# A nanobody against a DUF2250 domain-containing protein

A glutamate near the end of the target chain stood out in the starting complex: the nanobody's CDR1 leaned on it, CDR2 hydrogen-bonded to its backbone, and a framework arginine paired with its charge. It belonged to a mostly helical site on a DUF2250 domain-containing protein from Thermoproteota. All structures and binding outcomes here were computed, not measured in an assay.

Target sequence: MLWCSWSPSTGRGAAVARLGREELEALRRLRSLISELTPEEHKVFSYIWDNISVGELLFEKDMVHIHGIRKPYLVAMRLRERGLIERGEGCYNLARWLRRLRMKVGRFEELLRVLERPLATL

Starting nanobody: EVQLVESGGGLVQPGRSLTLSCAASGFVLILAWMGWYRQAPGKQRELVAAIQGEEITYADSVKGRFTISRDNAKNSIYLQMNSLRPEDTALYYCARRSRSEGGGSFLVWGQGTQVTVSS

Co-folded model of the target and the binder:
Amino acid sequence: MLWCSWSPSTGRGAAVARLGREELEALRRLRSLISELTPEEHKVFSYIWDNISVGELLFEKDMVHIHGIRKPYLVAMRLRERGLIERGEGCYNLARWLRRLRMKVGRFEELLRVLERPLATL
Amino acid sequence: EVQLVESGGGLVQPGRSLTLSCAASGFVLILAWMGWYRQAPGKQRELVAAIQGEEITYADSVKGRFTISRDNAKNSIYLQMNSLRPEDTALYYCARRSRSEGGGSFLVWGQGTQVTVSS
């Protein structure tokens, strides 16, 4: 059972040099997964990454009204199948294996800057 | 559906420059492995340049003359070709590395754009 009471955090990303071996392996896996996303999956994943946990009703409203995504639940289910998010009771959550990384790296824009760098420098 | 559309080819004199463009759709470029390949008549298709994130690779025959770049806002990659030579004459292809369901990789190709360098 996944809880939906997790509060979103805007935590400041740590410098890449503060990342341990586990976080670096997670970055490599995440780079591979993100590189295969469709534009809609990319938008939805960035939203859930930034919020960490979001209620399904707010998610649907935001995806439709802000991003023009007609069937956000279908996009979310594809992201779940890829292992990038998890579904709780009435919510979507960033996958557990990504939460520590999210706290260290920060928002999605900063994640992309980290992932763009050569893997040897991570 | 992934699509790659090349443009910018043409006929140019030796020593001149061309910029090739590849517009991508169906995926976001920022972390994708993208490459330019070329195929001269009667020869095998060869890698010219590749980009993934900030990692860039060039074939030895084009180093110092060609520059690959990516514009994430336009979901496009480019090949700036300077100091063109007759041996650069080829059909130029944009390519994307994709993963198969079995864990291997394969390339998705555009239709190509012709570059002809001739007096």
């Amino acid at each position: 059972m996944l809880w939906c009471s997790w509060s979103p955090s805007t935590g400041r990303g740590a410098a890449v040099a503060r990342l341990g071996r586990e976080e670096l392996e997670a970055l490599r896996r995440l780079r591979s997964l993100i590189s295969e996303l469709t534009p809609e999956e990319h938008k939805v994943f960035s939203y859930i990454w930034d919020n960490i946990s979001v209620g399904e009703l707010l998610f649907e409203k935001d995806m439709v009204h802000i991003h023009g995504i007609r069937k956000p639940y279908l996009v979310a289910m594809r992201l779940r199948e890829r292992g990038l998010i998890e579904r709780g009771e009435g919510c979507y959550n960033l996958a557990r294996w990504l939460r520590r990384l999210r706290m260290k790296v920060g928002r999605f824009e900063e994640l992309l800057r980290v992932l763009e760098r050569p893997l040897a420098t991570l | 559906e992934v699509q790659l559309v090349e443009s910018g080819g043409g006929l140019v004199q030796p020593g001149r420059s061309l910029t090739l463009s590849c517009a991508a759709s169906g995926f976001v470029l920022i972390l994708a492995w993208m490459g330019w390949y070329r195929q001269a008549p009667g020869k095998q298709r060869e890698l010219v340049a590749a980009i993934q994130g900030e990692e860039i690779t060039y074939a030895d025959s084009v180093k110092g003359r060609f520059t690959i770049s990516r514009d994430n806002a336009k979901n496009s990659i480019y090949l700036q070709m300077n100091s063109l030579r007759p041996e650069d004459t080829a059909l130029y292809y944009c390519a994307r590395r994709s993963r198969s369901e079995g864990g291997g990789s394969f390339l998705v190709w555009g239709q190509g754009t012709q570059v002809t360098v001739s007096s």

Numbering runs sequentially along each chain, not by an antibody scheme. Each variant was made from, and compared with, the best design so far, called the reference.

## Val28 to Tyr and Leu31 to Ile

In the binder's CDR1, Val28 rested on target Pro39 and His42, while Leu31 lay among target Ile34, Ser35, Leu112, Leu115 and Glu116. With both changes in place, predicted binding was far worse. No reliable pose emerged; either the large ring or isoleucine's branching near the backbone may have fitted poorly.

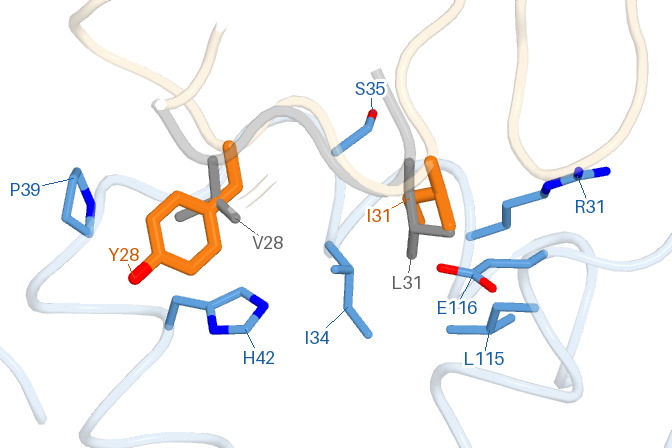
Val28 to Tyr and Leu31 to Ile, with old side chains gray, new ones orange, and target residues including Ile34, Pro39, His42 and Leu115 blue. In every panel, a dashed line is a polar contact in that particular model; the description keeps to bonds found in a majority of the models.

## Phe27 to Asp and Arg96 to Lys

Binder Phe27 grazed target Leu37, Thr38 and Pro39. In CDR3, Arg96 hydrogen-bonded to the backbone of target Ser35 and formed a salt bridge with Glu36. According to the model, the pair likely diminished binding greatly. The complex was too uncertain to inspect, though lysine may not have reproduced arginine's hydrogen bonding, and aspartate gave up a hydrophobic ring.

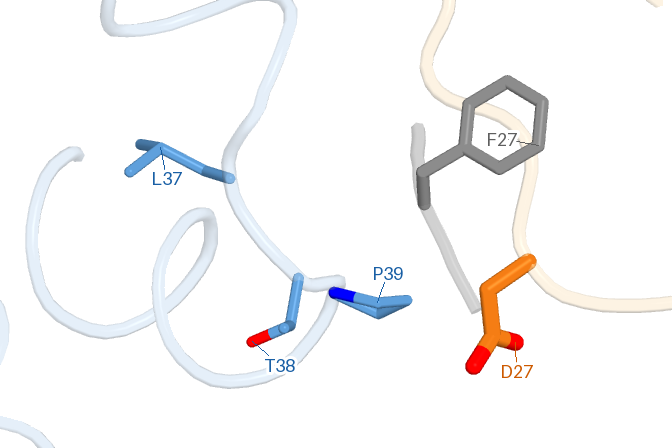
Phe27 to Asp beside target Leu37, Thr38 and Pro39.

## Gly26 to Ala and Arg96 to Phe

Binder Gly26 skimmed target Thr38 and Pro39, and Arg96 held target Ser35 and Glu36. When these changes went in, predicted affinity fell steeply, leaving no dependable pose. Phenylalanine cannot make arginine's polar bonds, a plausible cause, although the lost flexibility of glycine could also have mattered.

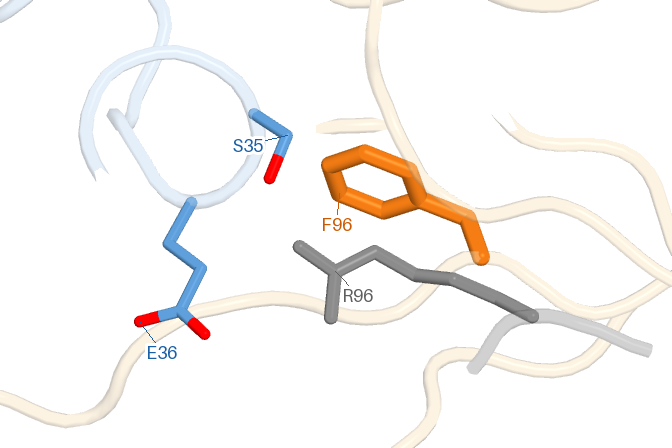
Arg96 to Phe near target Ser35 and Glu36.

## Glu54 to Leu and Ser98 to Arg

In CDR2, Glu54 lay against target Glu116 and Arg117, bonded backbone to backbone with the former. In CDR3, Ser98 scarcely reached target Glu36. Set against the reference, this variant had superior predicted binding and replaced it.

Leu54 kept the glutamate's contacts, and Arg98 formed a salt bridge with target Glu36. Elsewhere, binder Leu31 left target Ser35, and binder Gln52 let go of target Arg31. Removing an acid beside one target glutamate and adding a base beside another probably improved the charge match, but neither change was tested alone.

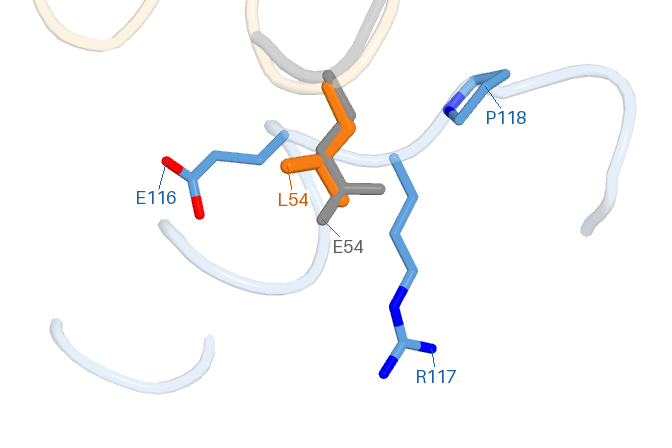
Glu54 to Leu against target Glu116, Arg117 and Pro118.

## Phe27 to Tyr and Leu31 to Phe

In the new reference, binder Phe27 brushed target Leu37 and Pro39, and Leu31 nestled among target Arg31, Ile34, Leu112, Leu115 and Glu116. The changes produced much looser computed binding. No convincing pose remained, perhaps because a ring was too bulky for the leucine's space.

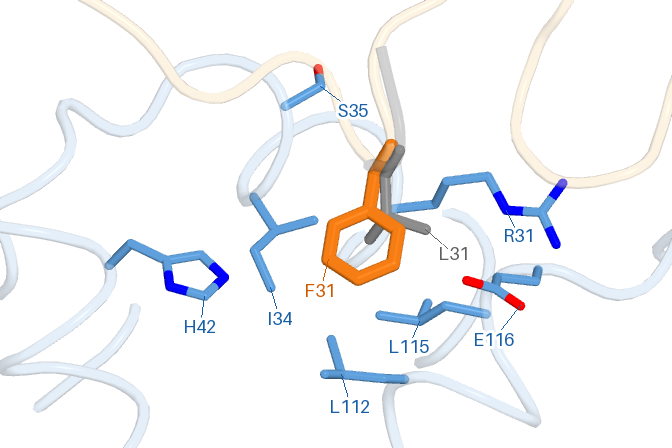
Leu31 to Phe among target Ile34, Leu112, Leu115 and Glu116.

## Gly53 to His and Glu55 to Phe

Within CDR2, Gly53 lightly touched target Glu116, and Glu55 rested on target Pro118. The modelling suggested that this pair loosened binding severely. The binder could not be placed with confidence; rings on both sides of its Leu54 may have crowded the backbone pairing with the target.

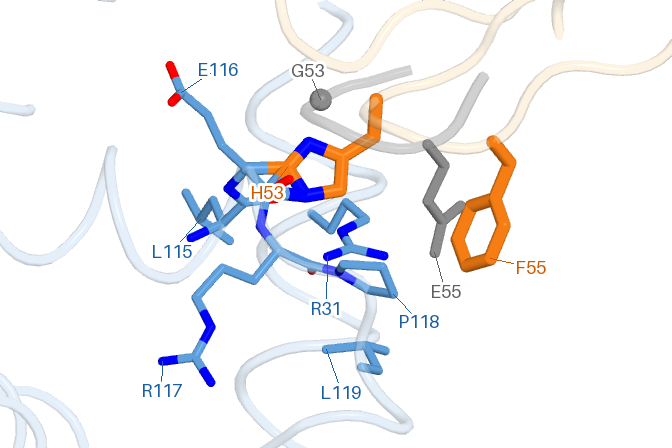
Gly53 to His and Glu55 to Phe near target Arg31, Glu116 and Pro118.

## Arg99 to Val and Phe106 to Tyr

In CDR3, Arg99 made a backbone hydrogen bond to target Glu36, whereas Phe106 had no persistent contact. With these changes, the binder was predicted to bind about as well, and the reference was retained. Val99 only grazed target Ser32 and Glu36, and Tyr106 found no steady partner, suggesting that neither original side chain contributed much in this reference.

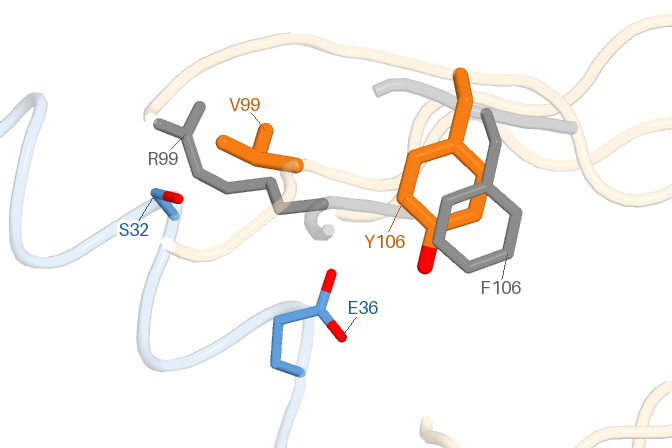
Arg99 to Val and Phe106 to Tyr, with target Ser32 and Glu36.

## Leu31 to Trp and Arg99 to Ser

Binder Leu31 occupied the patch around target Ile34, Leu112 and Leu115, and Arg99 had its backbone bond to target Glu36. By the model's account, binding likely dropped a great deal, and no trustworthy pose was found. Since position 99 had just tolerated valine, the bulky tryptophan was the stronger suspect.

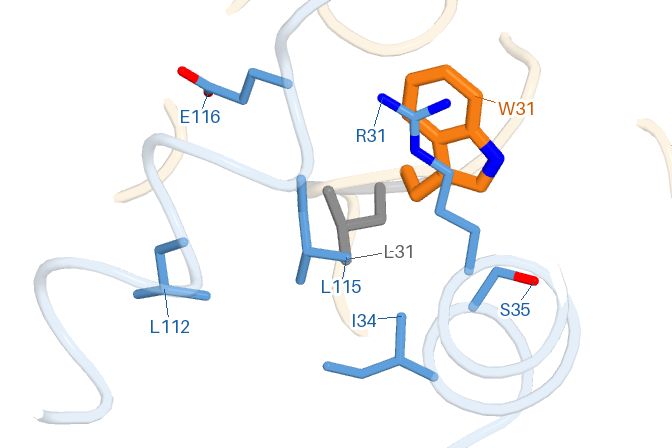
Leu31 to Trp among target Ile34, Leu112, Leu115 and Glu116.

## Leu29 to His and Ile30 to Lys

In CDR1, Leu29 had no lasting contact, while Ile30 leaned on target Leu112 and Glu116. With the two changes introduced, predicted affinity rose, and this variant became the reference.

His29 settled against target Ile34, Ser35 and Leu37 and hydrogen-bonded to His42, while Lys30 merely brushed target Leu112. Binder Phe27 now pressed on target Thr38 and Pro39, as Val28 withdrew from target Pro39 and His42. Target Arg31 lost binder Leu31 but regained binder Gln52. Histidine's ability both to pack and to hydrogen-bond may have reseated the loop, though lysine, near an acidic part of the target, could share the credit.

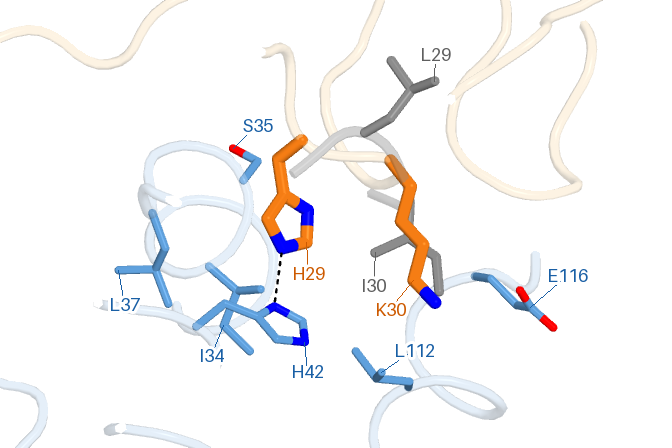
Leu29 to His and Ile30 to Lys, with target Ile34, Ser35, Leu37, His42 and Leu112.

## Gln52 to Gly and Glu55 to Tyr

Binder Gln52 lay against target Arg31, and binder Glu55 now formed a salt bridge with that arginine while touching target Pro118. Beside the reference, the variant's computed binding was far inferior. Its pose was unresolved, but removing both partners of the arginine offered a reasonable explanation.

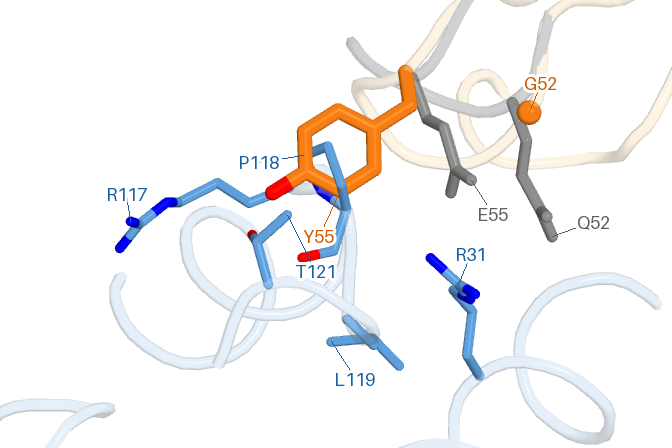
Gln52 to Gly and Glu55 to Tyr, laid onto the earlier design's pose near target Arg31 and Pro118.

## Gly53 to Lys and Arg99 to Leu

Binder Gly53 just reached target Glu116. Binder Arg99 now lay on target Leu33 and Glu36, hydrogen-bonded to Ser32 and kept its backbone bond to Glu36, although it sat near the like charge of target Arg29. The pair gave much weaker predicted binding.

Lys53 packed against target Glu116, and Leu99 covered target Ser32, Leu33 and Glu36 with the backbone bond intact. The missing bond to Ser32 or strain from replacing glycine may have been responsible, but the contacts hardly explained so large a loss.

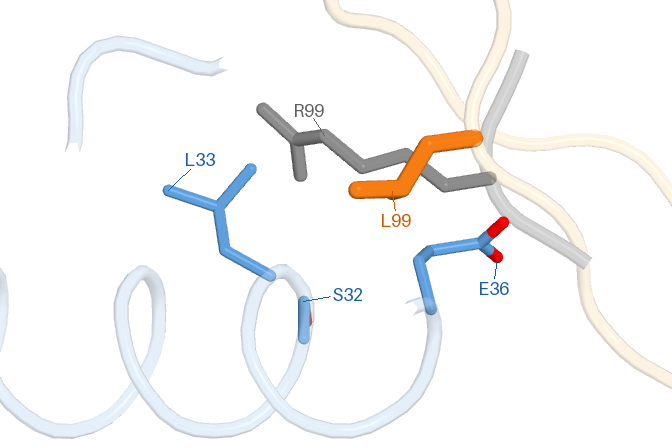
Arg99 to Leu against target Ser32, Leu33 and Glu36.

## Arg97 to Glu and Arg99 to Val

Binder Arg97 skirted target Glu36, while Arg99 engaged target Ser32, Leu33 and Glu36. The modelled complex pointed to looser binding. Glu97 remained peripheral, and Val99 touched target Ser32 and Glu36, keeping the backbone bond but losing the Ser32 hydrogen bond and the Leu33 contact. Those losses could have mattered in this reference, as could a new acid near target Glu36.

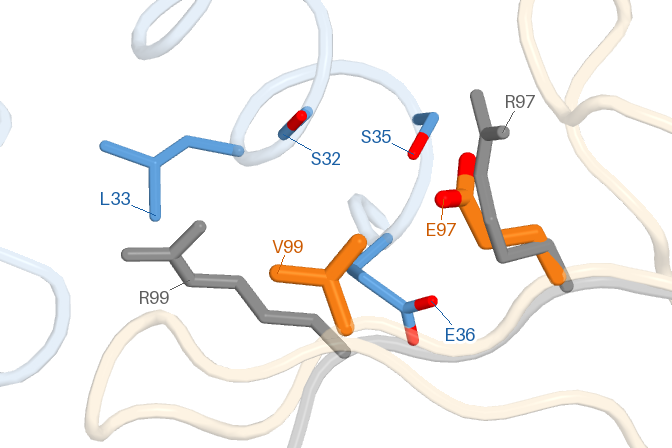
Arg97 to Glu and Arg99 to Val near target Ser32, Leu33, Ser35 and Glu36.

## Phe27 to Tyr and Arg97 to Asn

Binder Phe27 sat on target Thr38 and Pro39, and Arg97 made only glancing contact with target Glu36. Carrying both changes, the binder was expected to bind far worse. Tyr27 and Asn97 touched the same residues as their predecessors, so the contacts left the result unexplained.

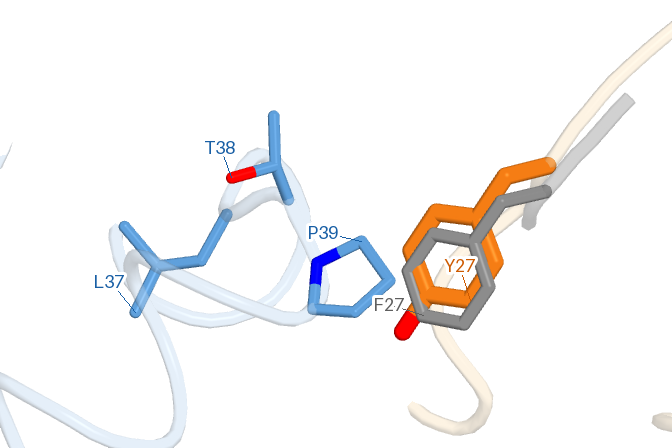
Phe27 to Tyr beside target Leu37, Thr38 and Pro39.

## Phe27 to Leu and Gln52 to Ile

Binder Phe27 covered target Thr38 and Pro39, and Gln52 met target Arg31. The calculation indicated that these changes likely cut binding sharply, and it gave no settled pose. Leucine may have been a poor substitute for the flat ring, or isoleucine an awkward neighbour for the charged arginine.

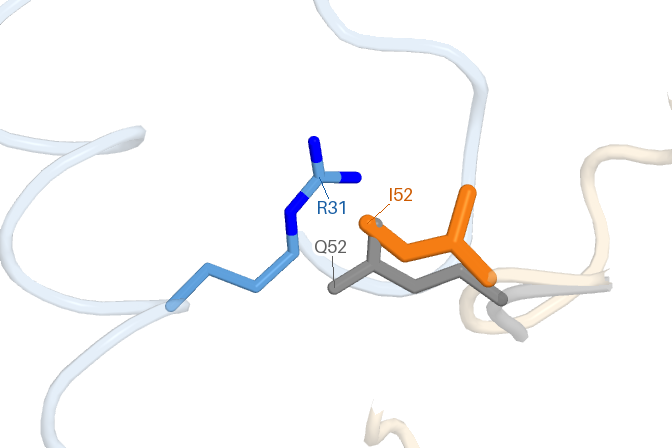
Gln52 to Ile, laid onto the earlier design's pose beside target Arg31.

## Lys30 to Ile and Arg99 to Pro

Binder Lys30, here returned to its starting identity, had grazed target Leu112, and Arg99 had hydrogen-bonded to target Ser32 and Glu36. Predicted affinity fell a long way.

Ile30 made no stable contact, and Pro99 only rested on target Glu36. Binder Arg98 stopped packing on that glutamate, although binder Arg96 gained a salt bridge to it and Leu31 regained target Ser35. Proline lacks an amide hydrogen and restricts the backbone, so it plausibly disturbed CDR3, but the reversion may also have cost something.

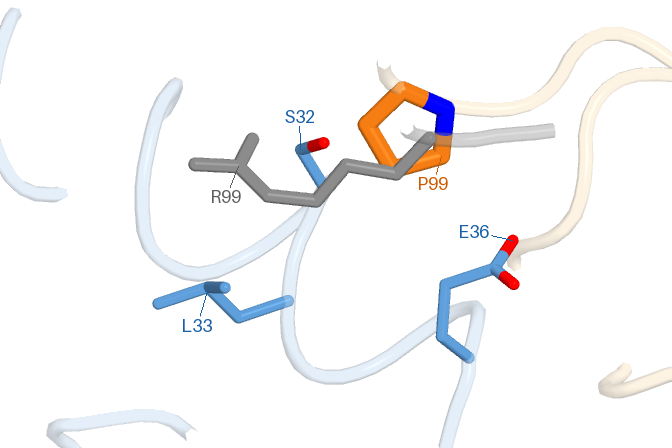
Arg99 to Pro near target Ser32, Leu33 and Glu36.

## Phe27 to Tyr and Arg96 to Thr

Binder Phe27 lay on target Thr38 and Pro39, while Arg96 by now only brushed target Ser35. Against the reference, modelled binding proved far poorer.

Tyr27 kept the ring's contacts, Thr96 had no steady ones, and binder Leu31 picked up target Ser35. Binder Arg98 lost its packing and salt bridge with target Glu36, and Arg99 its hydrogen bond to target Ser32. This hinted that Arg96 had helped hold its CDR3 neighbours in position.

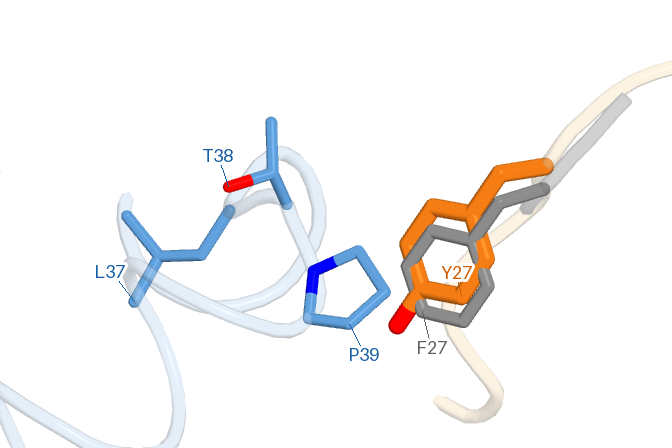
Phe27 to Tyr with target Leu37, Thr38 and Pro39.

## Phe27 to Tyr and Arg99 to Asn

Binder Phe27 contacted target Thr38 and Pro39, and Arg99 spanned target Ser32, Leu33 and Glu36. The changes produced roughly equivalent predicted binding and were not carried forward.

Tyr27 packed as phenylalanine had. Asn99 hydrogen-bonded to the side chain and backbone of target Ser32 and kept the packing and backbone bond at Glu36, apparently standing in for arginine. Unless it masked a penalty from tyrosine, the large losses when Tyr27 accompanied Asn97, Thr96 or Phe31 probably came from those partners.

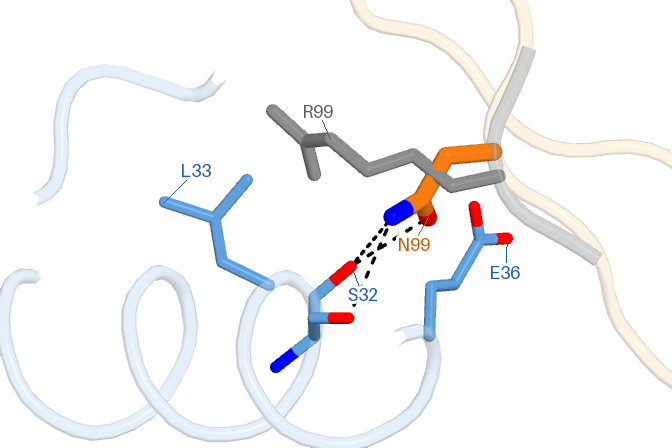
Arg99 to Asn against target Ser32, Leu33 and Glu36.

## The final design

The best design combined Glu54 to Leu and Ser98 to Arg with Leu29 to His and Ile30 to Lys. It was predicted to bind far better than the starting nanobody, through a confidently modelled interface.

Final nanobody: EVQLVESGGGLVQPGRSLTLSCAASGFVHKLAWMGWYRQAPGKQRELVAAIQGLEITYADSVKGRFTISRDNAKNSIYLQMNSLRPEDTALYYCARRRRSEGGGSFLVWGQGTQVTVSS

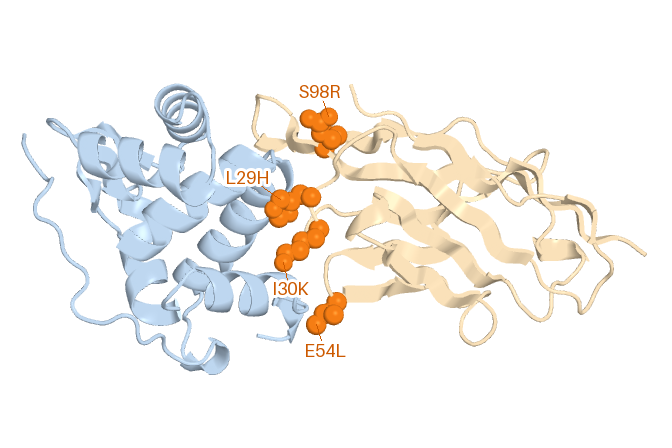
The whole final complex, with the target pale blue, the binder pale orange and the side chains that differ from the start as orange spheres.

## What this target wants from a binder

In CDR1, the predictions favored an aromatic ring at position 27 over target Thr38 and Pro39, histidine at 29 bonded to target His42 (introduced together with Lys30), and leucine at 31 against target Leu115 and Glu116. In CDR2, they favored Gln52 and Glu55 beside target Arg31, glycine at 53, and an uncharged leucine at 54 pairing its backbone with target Glu116. In CDR3, they favored Arg98 opposite target Glu36 and a side chain at 99, arginine or asparagine, able to hydrogen-bond to target Ser32.

Because the changes came in pairs, these individual preferences remained inferences. The predictions argued against isoleucine or aromatic rings at binder position 31, rings at 55, larger residues at 53 and proline at 99. They also favored keeping binder Arg96 and Arg97: despite their slight final contact with the target, every variant that replaced either was predicted to bind worse.